Interviewer: The target is serine acetyltransferase from Prosthecochloris, possibly one domain of it: MGLLKDIRSDLTTYNGKWGEQGFWVMLVYRYGRWRYTIQNGIVRKPFSLLYHVSYKMVQIMTGIELPCEVPVGKNFRIDHFGDIIISGYASFGDNCIIRNGVTVGLKNIEDKTAPRIGNNVNIGAGAKILGNIKIGDNVDIGANAVVITSVPNNSIAVGIPARILKKGPRN

The starting nanobody, numbered sequentially along its chain, is: QVQLQESGGGLVQAGGSLRLSCKASGIGYNIYLMTWYRQAPGKERELVALIDRGRTPLTVDSVKGRFTISRDNVQNTVYLEMNNLKPEDTAVYYCNAMVRRGLATYWGQGTQVTVSS

Computed backbone of the complex, before any changes:
Amino acid sequence: MGLLKDIRSDLTTYNGKWGEQGFWVMLVYRYGRWRYTIQNGIVRKPFSLLYHVSYKMVQIMTGIELPCEVPVGKNFRIDHFGDIIISGYASFGDNCIIRNGVTVGLKNIEDKTAPRIGNNVNIGAGAKILGNIKIGDNVDIGANAVVITSVPNNSIAVGIPARILKKGPRN
Amino acid sequence: QVQLQESGGGLVQAGGSLRLSCKASGIGYNIYLMTWYRQAPGKERELVALIDRGRTPLTVDSVKGRFTISRDNVQNTVYLEMNNLKPEDTAVYYCNAMVRRGLATYWGQGTQVTVSS
């Protein structure tokens, strides 16, 4: 809804820890999307300049690239920082977690469709999720897994290339 | 435009070693991910190894312990050290680079590796 409401919601996702680098990325992300509510292109220009400068500064400081074009859902968490790269063609549902070293991107230049990631997806450090694939809901992706095929709901993807396991009951 | 040039392929006896290189040239920007693939005759192209900007090497299980990927950011070159080669490693090896923030990917021409028994 409004920029401040989105920022407060993000801060709650980070347990009030405004010093977390993931929160800084989300702040710039929300500002970036908000600036497109300004309909006049001339009026928007200084806001776009501020966005681009802020984006670059955060990218340098954290190593996290999350373009504002990427739709993300509620409670998007970025745990740790460093070498997180997300394609502008990607999308995320609600309650997703990503960690340092994660790449979400295209496999082939001619295919401008990056991974579409569902709800409640927990992505381990260093994982690579590549290509025109769909990641279902309630999926865990193991650290350093290389996911190049679609993953169904309620699954675990581990290994290089990732193999898919069904989630079982926990005890 | 980024151009990728693979080199270092050739004919080698089983148990031997080769070092493949993939040099990126052109506008030379941020190379986020470099990947080696291979394609044997009559088979689909398959992933072999990849390395990100942080230099974290990842290799597929079938070549783990035998192949090592590394990168030289000064030379804009990625290497695939292939040891204890087997006839089933015979394939054309392709380099792929994910460049720029827009995530454009580029492919090299391929280099032939032939392992004789």
């Amino acid at each position: 809804m409004g920029l401040l409401k989105d920022i407060r919601s993000d801060l709650t996702t980070y347990n009030g820890k405004w010093g977390e680098q993931g929160f800084w990325v989300m702040l710039v992300y929300r500002y970036g999307r908000w600036r497109y509510t300004i309909q006049n292109g001339i009026v928007r220009k200084p806001f776009s300049l501020l966005y681009h400068v802020s984006y670059k500064m955060v990218q340098i400081m954290t190593g996290i690239e999350l373009p504002c074009e990427v739709p993300v859902g509620k409670n998007f968490r970025i745990d740790h920082f460093g070498d997180i790269i997300i394609s502008g063609y990607a999308s995320f549902g609600d309650n997703c977690i990503i960690r340092n070293g994660v790449t979400v991107g295209l496999k082939n230049i001619e295919d401008k469709t990056a991974p579409r990631i569902g709800n409640n997806v927990n992505i381990g450090a260093g994982a690579k999720i590549l290509g025109n694939i769909k990641i279902g809901d309630n999926v865990d992706i193991g650290a350093n897994a290389v996911v190049i095929t679609s993953v169904p709901n309620n699954s675990i993807a581990v290994g290089i290339p990732a193999r898919i396991l069904k989630k079982g009951p926990r005890n | 435009q980024v151009q990728l040039q693979e080199s270092g392929g050739g004919l080698v006896q089983a148990g031997g070693s080769l070092r493949l290189s993939c040099k990126a040239s052109g506008i030379g920007y941020n190379i986020y991910l470099m990947t080696w693939y291979r394609q044997a005759p009559g088979k689909e192209r398959e992933l072999v190894a990849l390395i990100d900007r942080g230099r974290t090497p990842l290799t597929v299980d079938s070549v783990k312990g035998r192949f090592t990927i590394s990168r030289d950011n000064v030379q804009n070159t990625v290497y695939l050290e292939m040891n204890n080669l087997k006839p089933e490693d015979t394939a054309v090896y392709y380099c792929n680079a994910m460049v720029r923030r827009g995530l454009a990917t580029y492919w090299g021409q391929g280099t032939q590796v032939t392992v004789s028994s």

Where does it sit?

Designer: On target strands and loops, including acidic E65 and D83, basic K128, hydrophobic V146 and I160, and the loop from L106 to I109. All structures and binding outcomes here are computational estimates, not measurements.

Interviewer: The start is our reference. What about T105I in CDR3?

Designer: T105 hydrogen-bonds to the backbone of target I109. The mutation is predicted to be harmless. Isoleucine rests against target L106, K107 and N108, perhaps offsetting the lost bond. The reference stays.

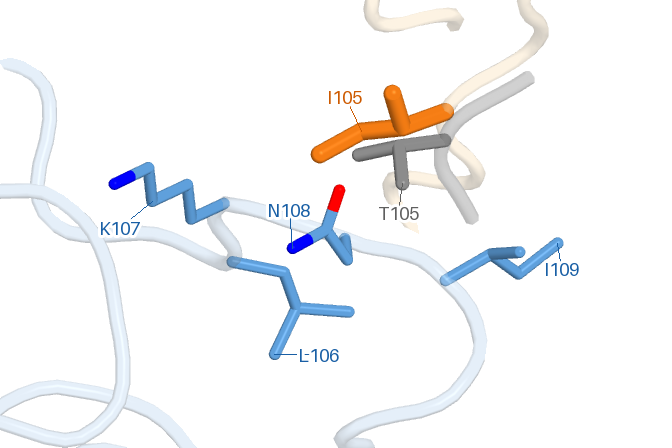
T105I beside target L106 to I109, with the old side chain gray, the new orange and the target blue. Throughout, dashed lines are the polar contacts of just the one model drawn; the discussion ignores those that don't recur across predictions.

Interviewer: And Y32H/G54R/L103A/T105A?

Designer: In CDR1, Y32 hydrogen-bonds to target E65 and touches I85. In CDR2, G54 grazes target D83. In CDR3, L103 contacts target S87, and T105 bonds to I109.

Computed binding goes up, making this the reference. H32 hydrogen-bonds to target T103, while binder R54 and R100 gain salt bridges to target D83 and E65, respectively. A103 and A105 pair backbone to backbone with target L106 and I109, although binder D61 loses its bond to target I160. Smaller side chains may let CDR3 settle closer, but no mutation can take sole credit.

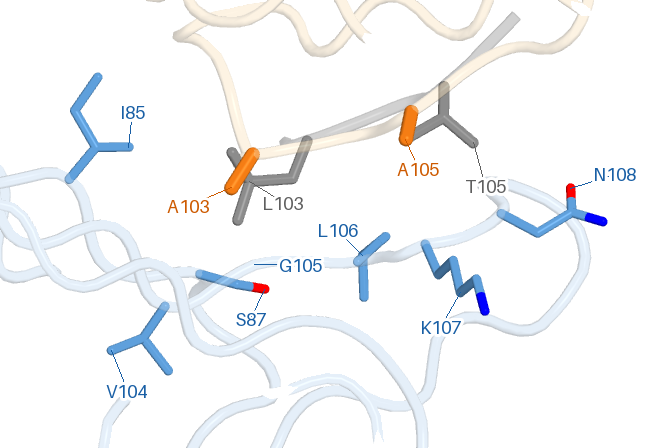
L103A/T105A near target S87, L106 and K107.

Interviewer: How does L33F/L58V/N96K/Y106I fare?

Designer: L33 touches target K128 and L130, and L58 touches target N144 and I160. N96 hydrogen-bonds to the backbone of target K107, while Y106 leans on target I109. The set is predicted to be very harmful. No reliable pose emerges, so contacts cannot explain it, though a lysine near target K107 might be repelled.

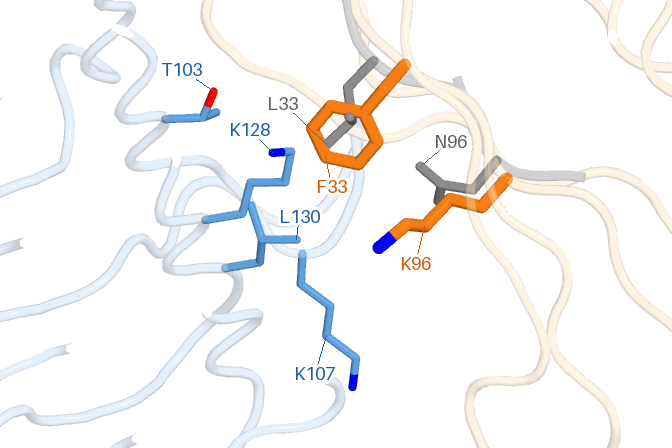
L33F/N96K with target K107, K128 and L130.

Interviewer: What about D52E/R54Y/L58Y/Y106F?

Designer: D52 and R54 form salt bridges with target K128 and D83, respectively. L58 lies against target N144 and I160, and Y106 against target I109. Computed binding goes down. E52 keeps its bridge but approaches target D83, possibly causing repulsion. Y54 finds no stable partner, Y58 retains only target I160, and F106 still touches target I109.

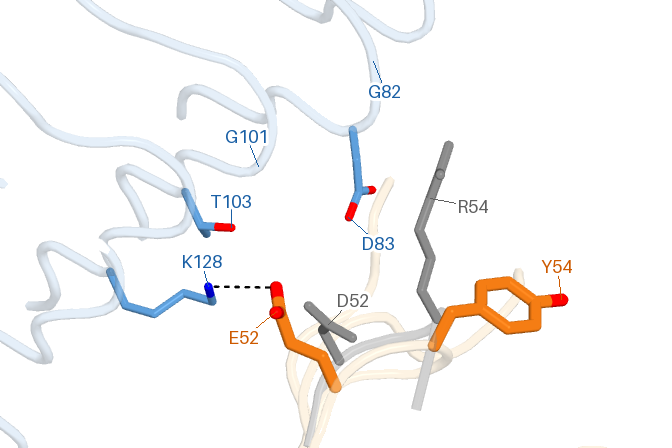
D52E/R54Y near target D83 and K128.

Interviewer: And L50A/R53D/L58F/R100L?

Designer: L50 rests on target V146, R53 skims target D83, and L58 meets target N144 and I160. R100 forms salt bridges with target E65 and D83 and touches I85. Computed binding goes down sharply, leaving no trustworthy pose. Removing positive charge and adding negative charge near an acidic patch is a plausible cause.

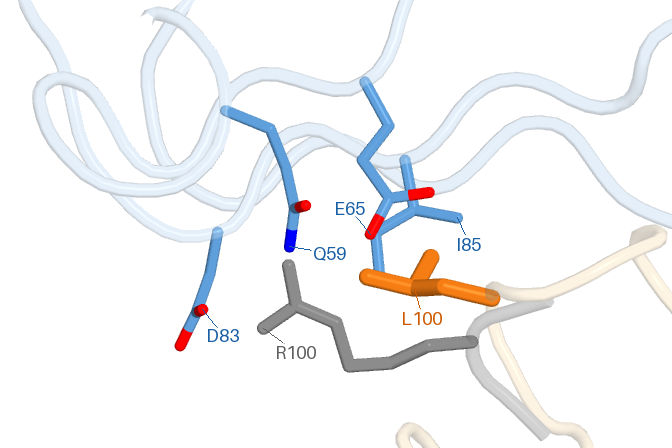
R100L overlaid on the reference pose, near target E65, D83 and I85.

Interviewer: What does L33I do alone?

Designer: L33 sits against target K128 and L130. This mutation is predicted to be harmful. Isoleucine keeps K128 but exchanges L130 for target T103, suggesting that leucine's shape fits better.

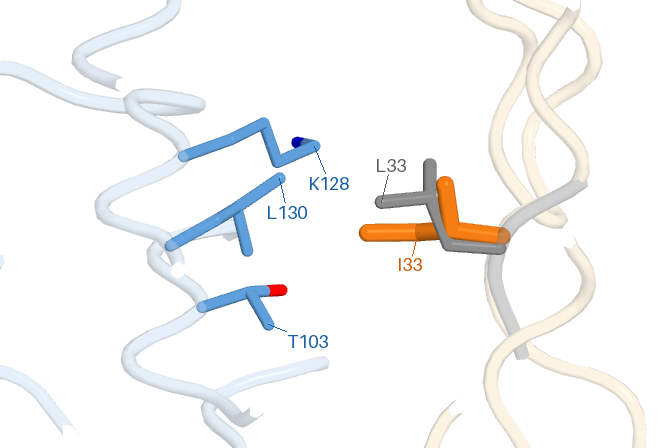
L33I with target T103, K128 and L130.

Interviewer: And L50F in CDR2?

Designer: L50 contacts target V146. Computed binding goes down steeply. The ring reaches target I160 as well, but binder L58 loses target N144. The extra bulk probably disturbs neighboring packing.

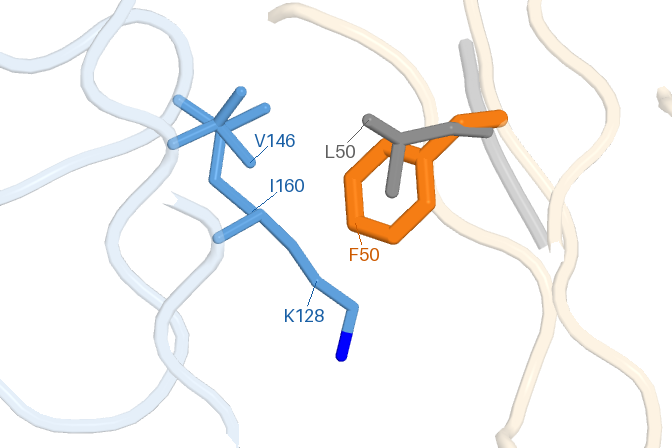
L50F among target K128, V146 and I160.

Interviewer: How about L50F/R100K/G102R/A103S?

Designer: L50 touches target V146, and R100 pairs with target E65 and D83. G102's backbone bonds to target S87, while A103 touches S87 and bonds to the backbone of target L106. The combination is predicted to be very harmful, and no dependable pose forms. L50F might suffice to explain that, so the others remain unjudged.

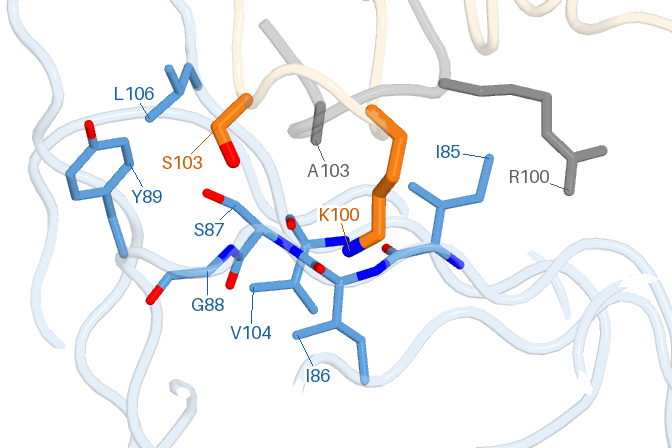
R100K/A103S overlaid on the reference pose, near target I85, S87 and L106.

Interviewer: What happens with L58Q?

Designer: L58, in CDR2, lies against target N144 and I160. The mutation is predicted to be helpful, and this design becomes the reference. Glutamine keeps the I160 contact and hydrogen-bonds to target K128 and the backbone of N144. Binder L50 also gains contact with K128. The amide apparently satisfies polar groups that leucine cannot.

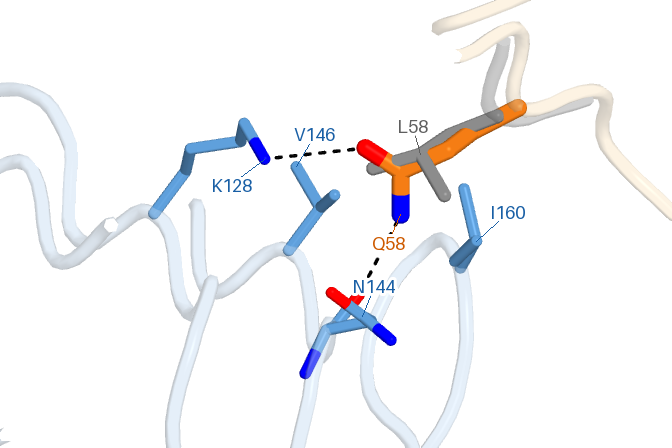
L58Q with target K128, N144 and I160.

Interviewer: And Q58N?

Designer: Q58 makes those hydrogen bonds and touches target I160. With asparagine, computed binding goes down. Only the I160 contact survives, and binder L50 and D52 both lose target K128. One methylene shorter, the amide probably cannot reach its partners.

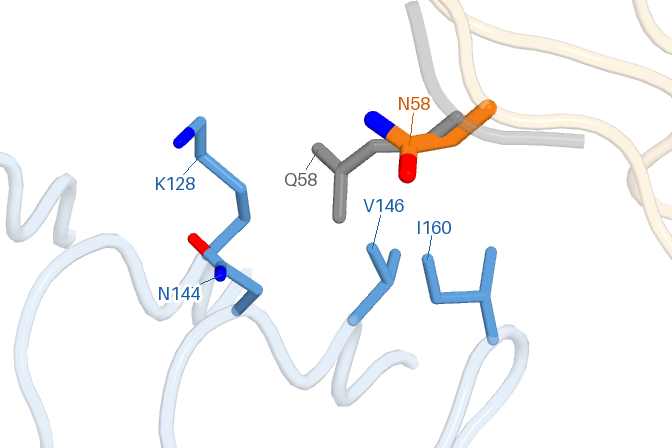
Q58N with target K128, N144 and I160.

Interviewer: What about L50G/R100K/A103G/Y106A?

Designer: L50 now touches target K128 and V146. R100 pairs with target E65 and D83, A103 meets target S87 and L106, and Y106 contacts target I109. Computed binding goes down a long way. G50 and A106 have no lasting contacts, K100 only brushes target E65, and G103 scarcely reaches target L106. Binder W107 also loses packing against target K107 and N108. The losses probably add up.

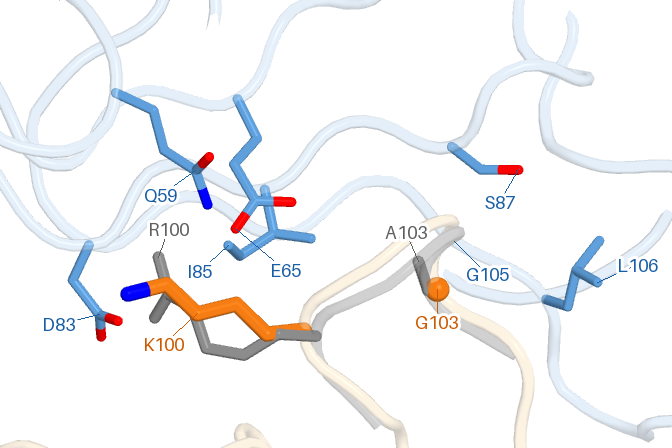
R100K/A103G near target E65, D83, S87 and L106.

Interviewer: How does A105V do?

Designer: A105 touches target K107 and shares a backbone hydrogen bond with I109. Valine is predicted to be very harmful. It contacts target L106 and K107, but the I109 bond disappears, as do the backbone bonds from binder G102 and A103 to target S87 and L106. Isoleucine is tolerated in the starting design, which lacks this backbone pairing, so I infer that bulk matters once CDR3 lies close.

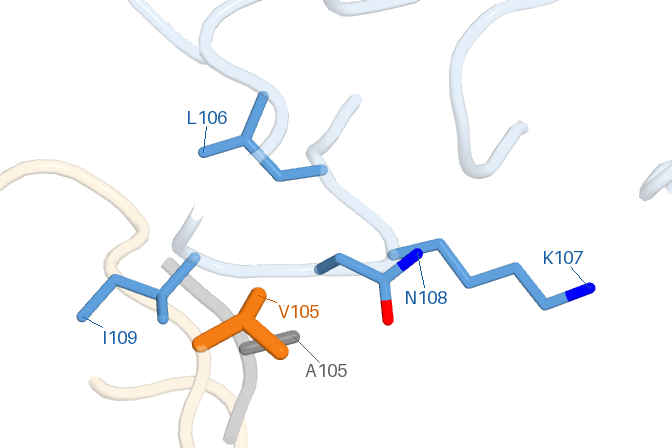
A105V beside target L106 to I109.

Interviewer: And D52N/R54I/A103D/A105L?

Designer: D52 and R54 pair with target K128 and D83, while A103 and A105 bond to the backbone of target L106 and I109. Computed binding goes down heavily. N52 hydrogen-bonds to target D83, and I54 has no consistent contact. D103 bonds to target S87 and the backbone of G88, and L105 touches target L106 to N108. Both positions lose their backbone pairing, which may be the main cost.

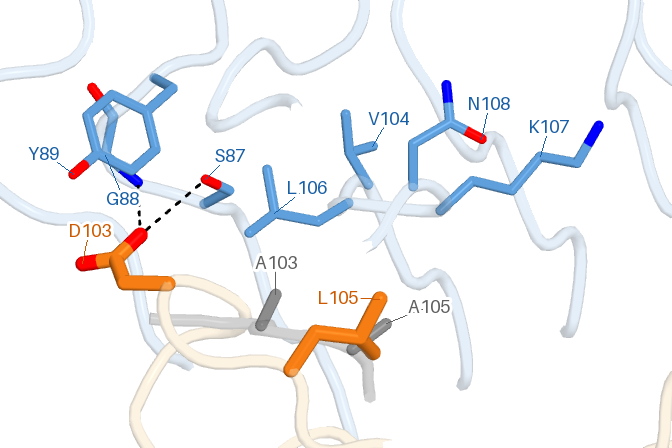
A103D/A105L near target S87, G88, L106 and K107.

Interviewer: What about D52G?

Designer: D52 has its salt bridge to target K128. Computed binding is about unchanged, and the reference stays. Glycine makes no lasting contact, and binder H32 loses packing on target T103. The bridge seems dispensable, perhaps because binder Q58 also engages K128.

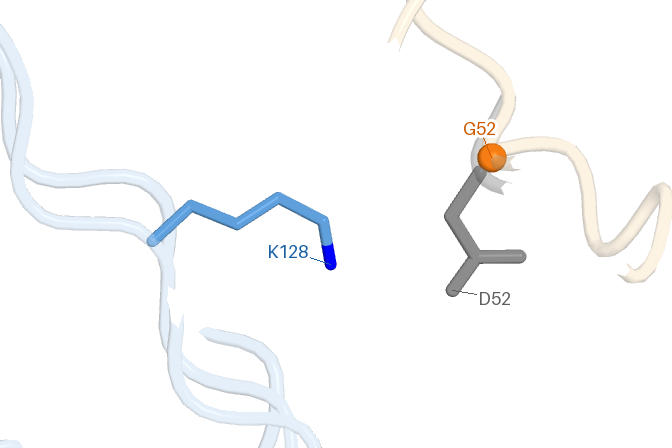
D52G near target K128.

Interviewer: And R54H?

Designer: R54 forms a salt bridge with target D83. The swap is predicted to be harmless, though no better than the reference. Histidine only grazes D83, and binder D52 loses its bridge. Binder R100 may already serve D83 well enough.

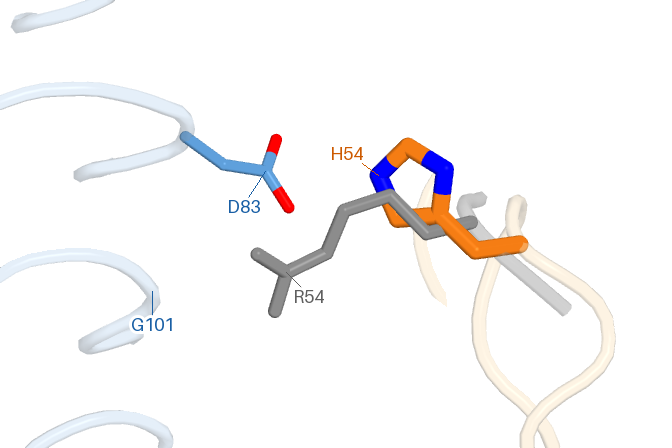
R54H near target D83 and G101.

Interviewer: Which design is best overall?

Designer: The one carrying Y32H/G54R/L58Q/L103A/T105A. It has a confidently modelled interface, and its computed binding is far above the start. Its sequence is: QVQLQESGGGLVQAGGSLRLSCKASGIGYNIHLMTWYRQAPGKERELVALIDRRRTPQTVDSVKGRFTISRDNVQNTVYLEMNNLKPEDTAVYYCNAMVRRGAAAYWGQGTQVTVSS

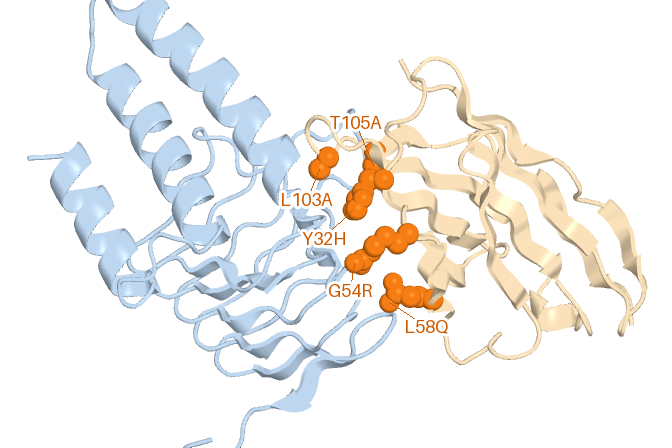
The final complex, with the target pale blue, the binder pale orange and side chains changed from the start as orange spheres.

Interviewer: What does this target want from a binder?

Designer: The predictions favor a CDR3 that pairs closely with the backbone of target L106 and I109, with alanine at binder 105 and probably 103. They favor glutamine at binder 58, long enough to reach target K128 and N144, and leucine at binder 33 and 50, against target K128 and V146.

Binder R100 facing target E65 and D83, and binder H32 bonding to target T103, look worth keeping, though neither is tested alone. The salt bridges from binder 52 and 54 appear individually optional. In the nanobody, the predictions argue against a ring at 50, isoleucine at 33, a shorter amide at 58, and added bulk at 105 once CDR3 is seated.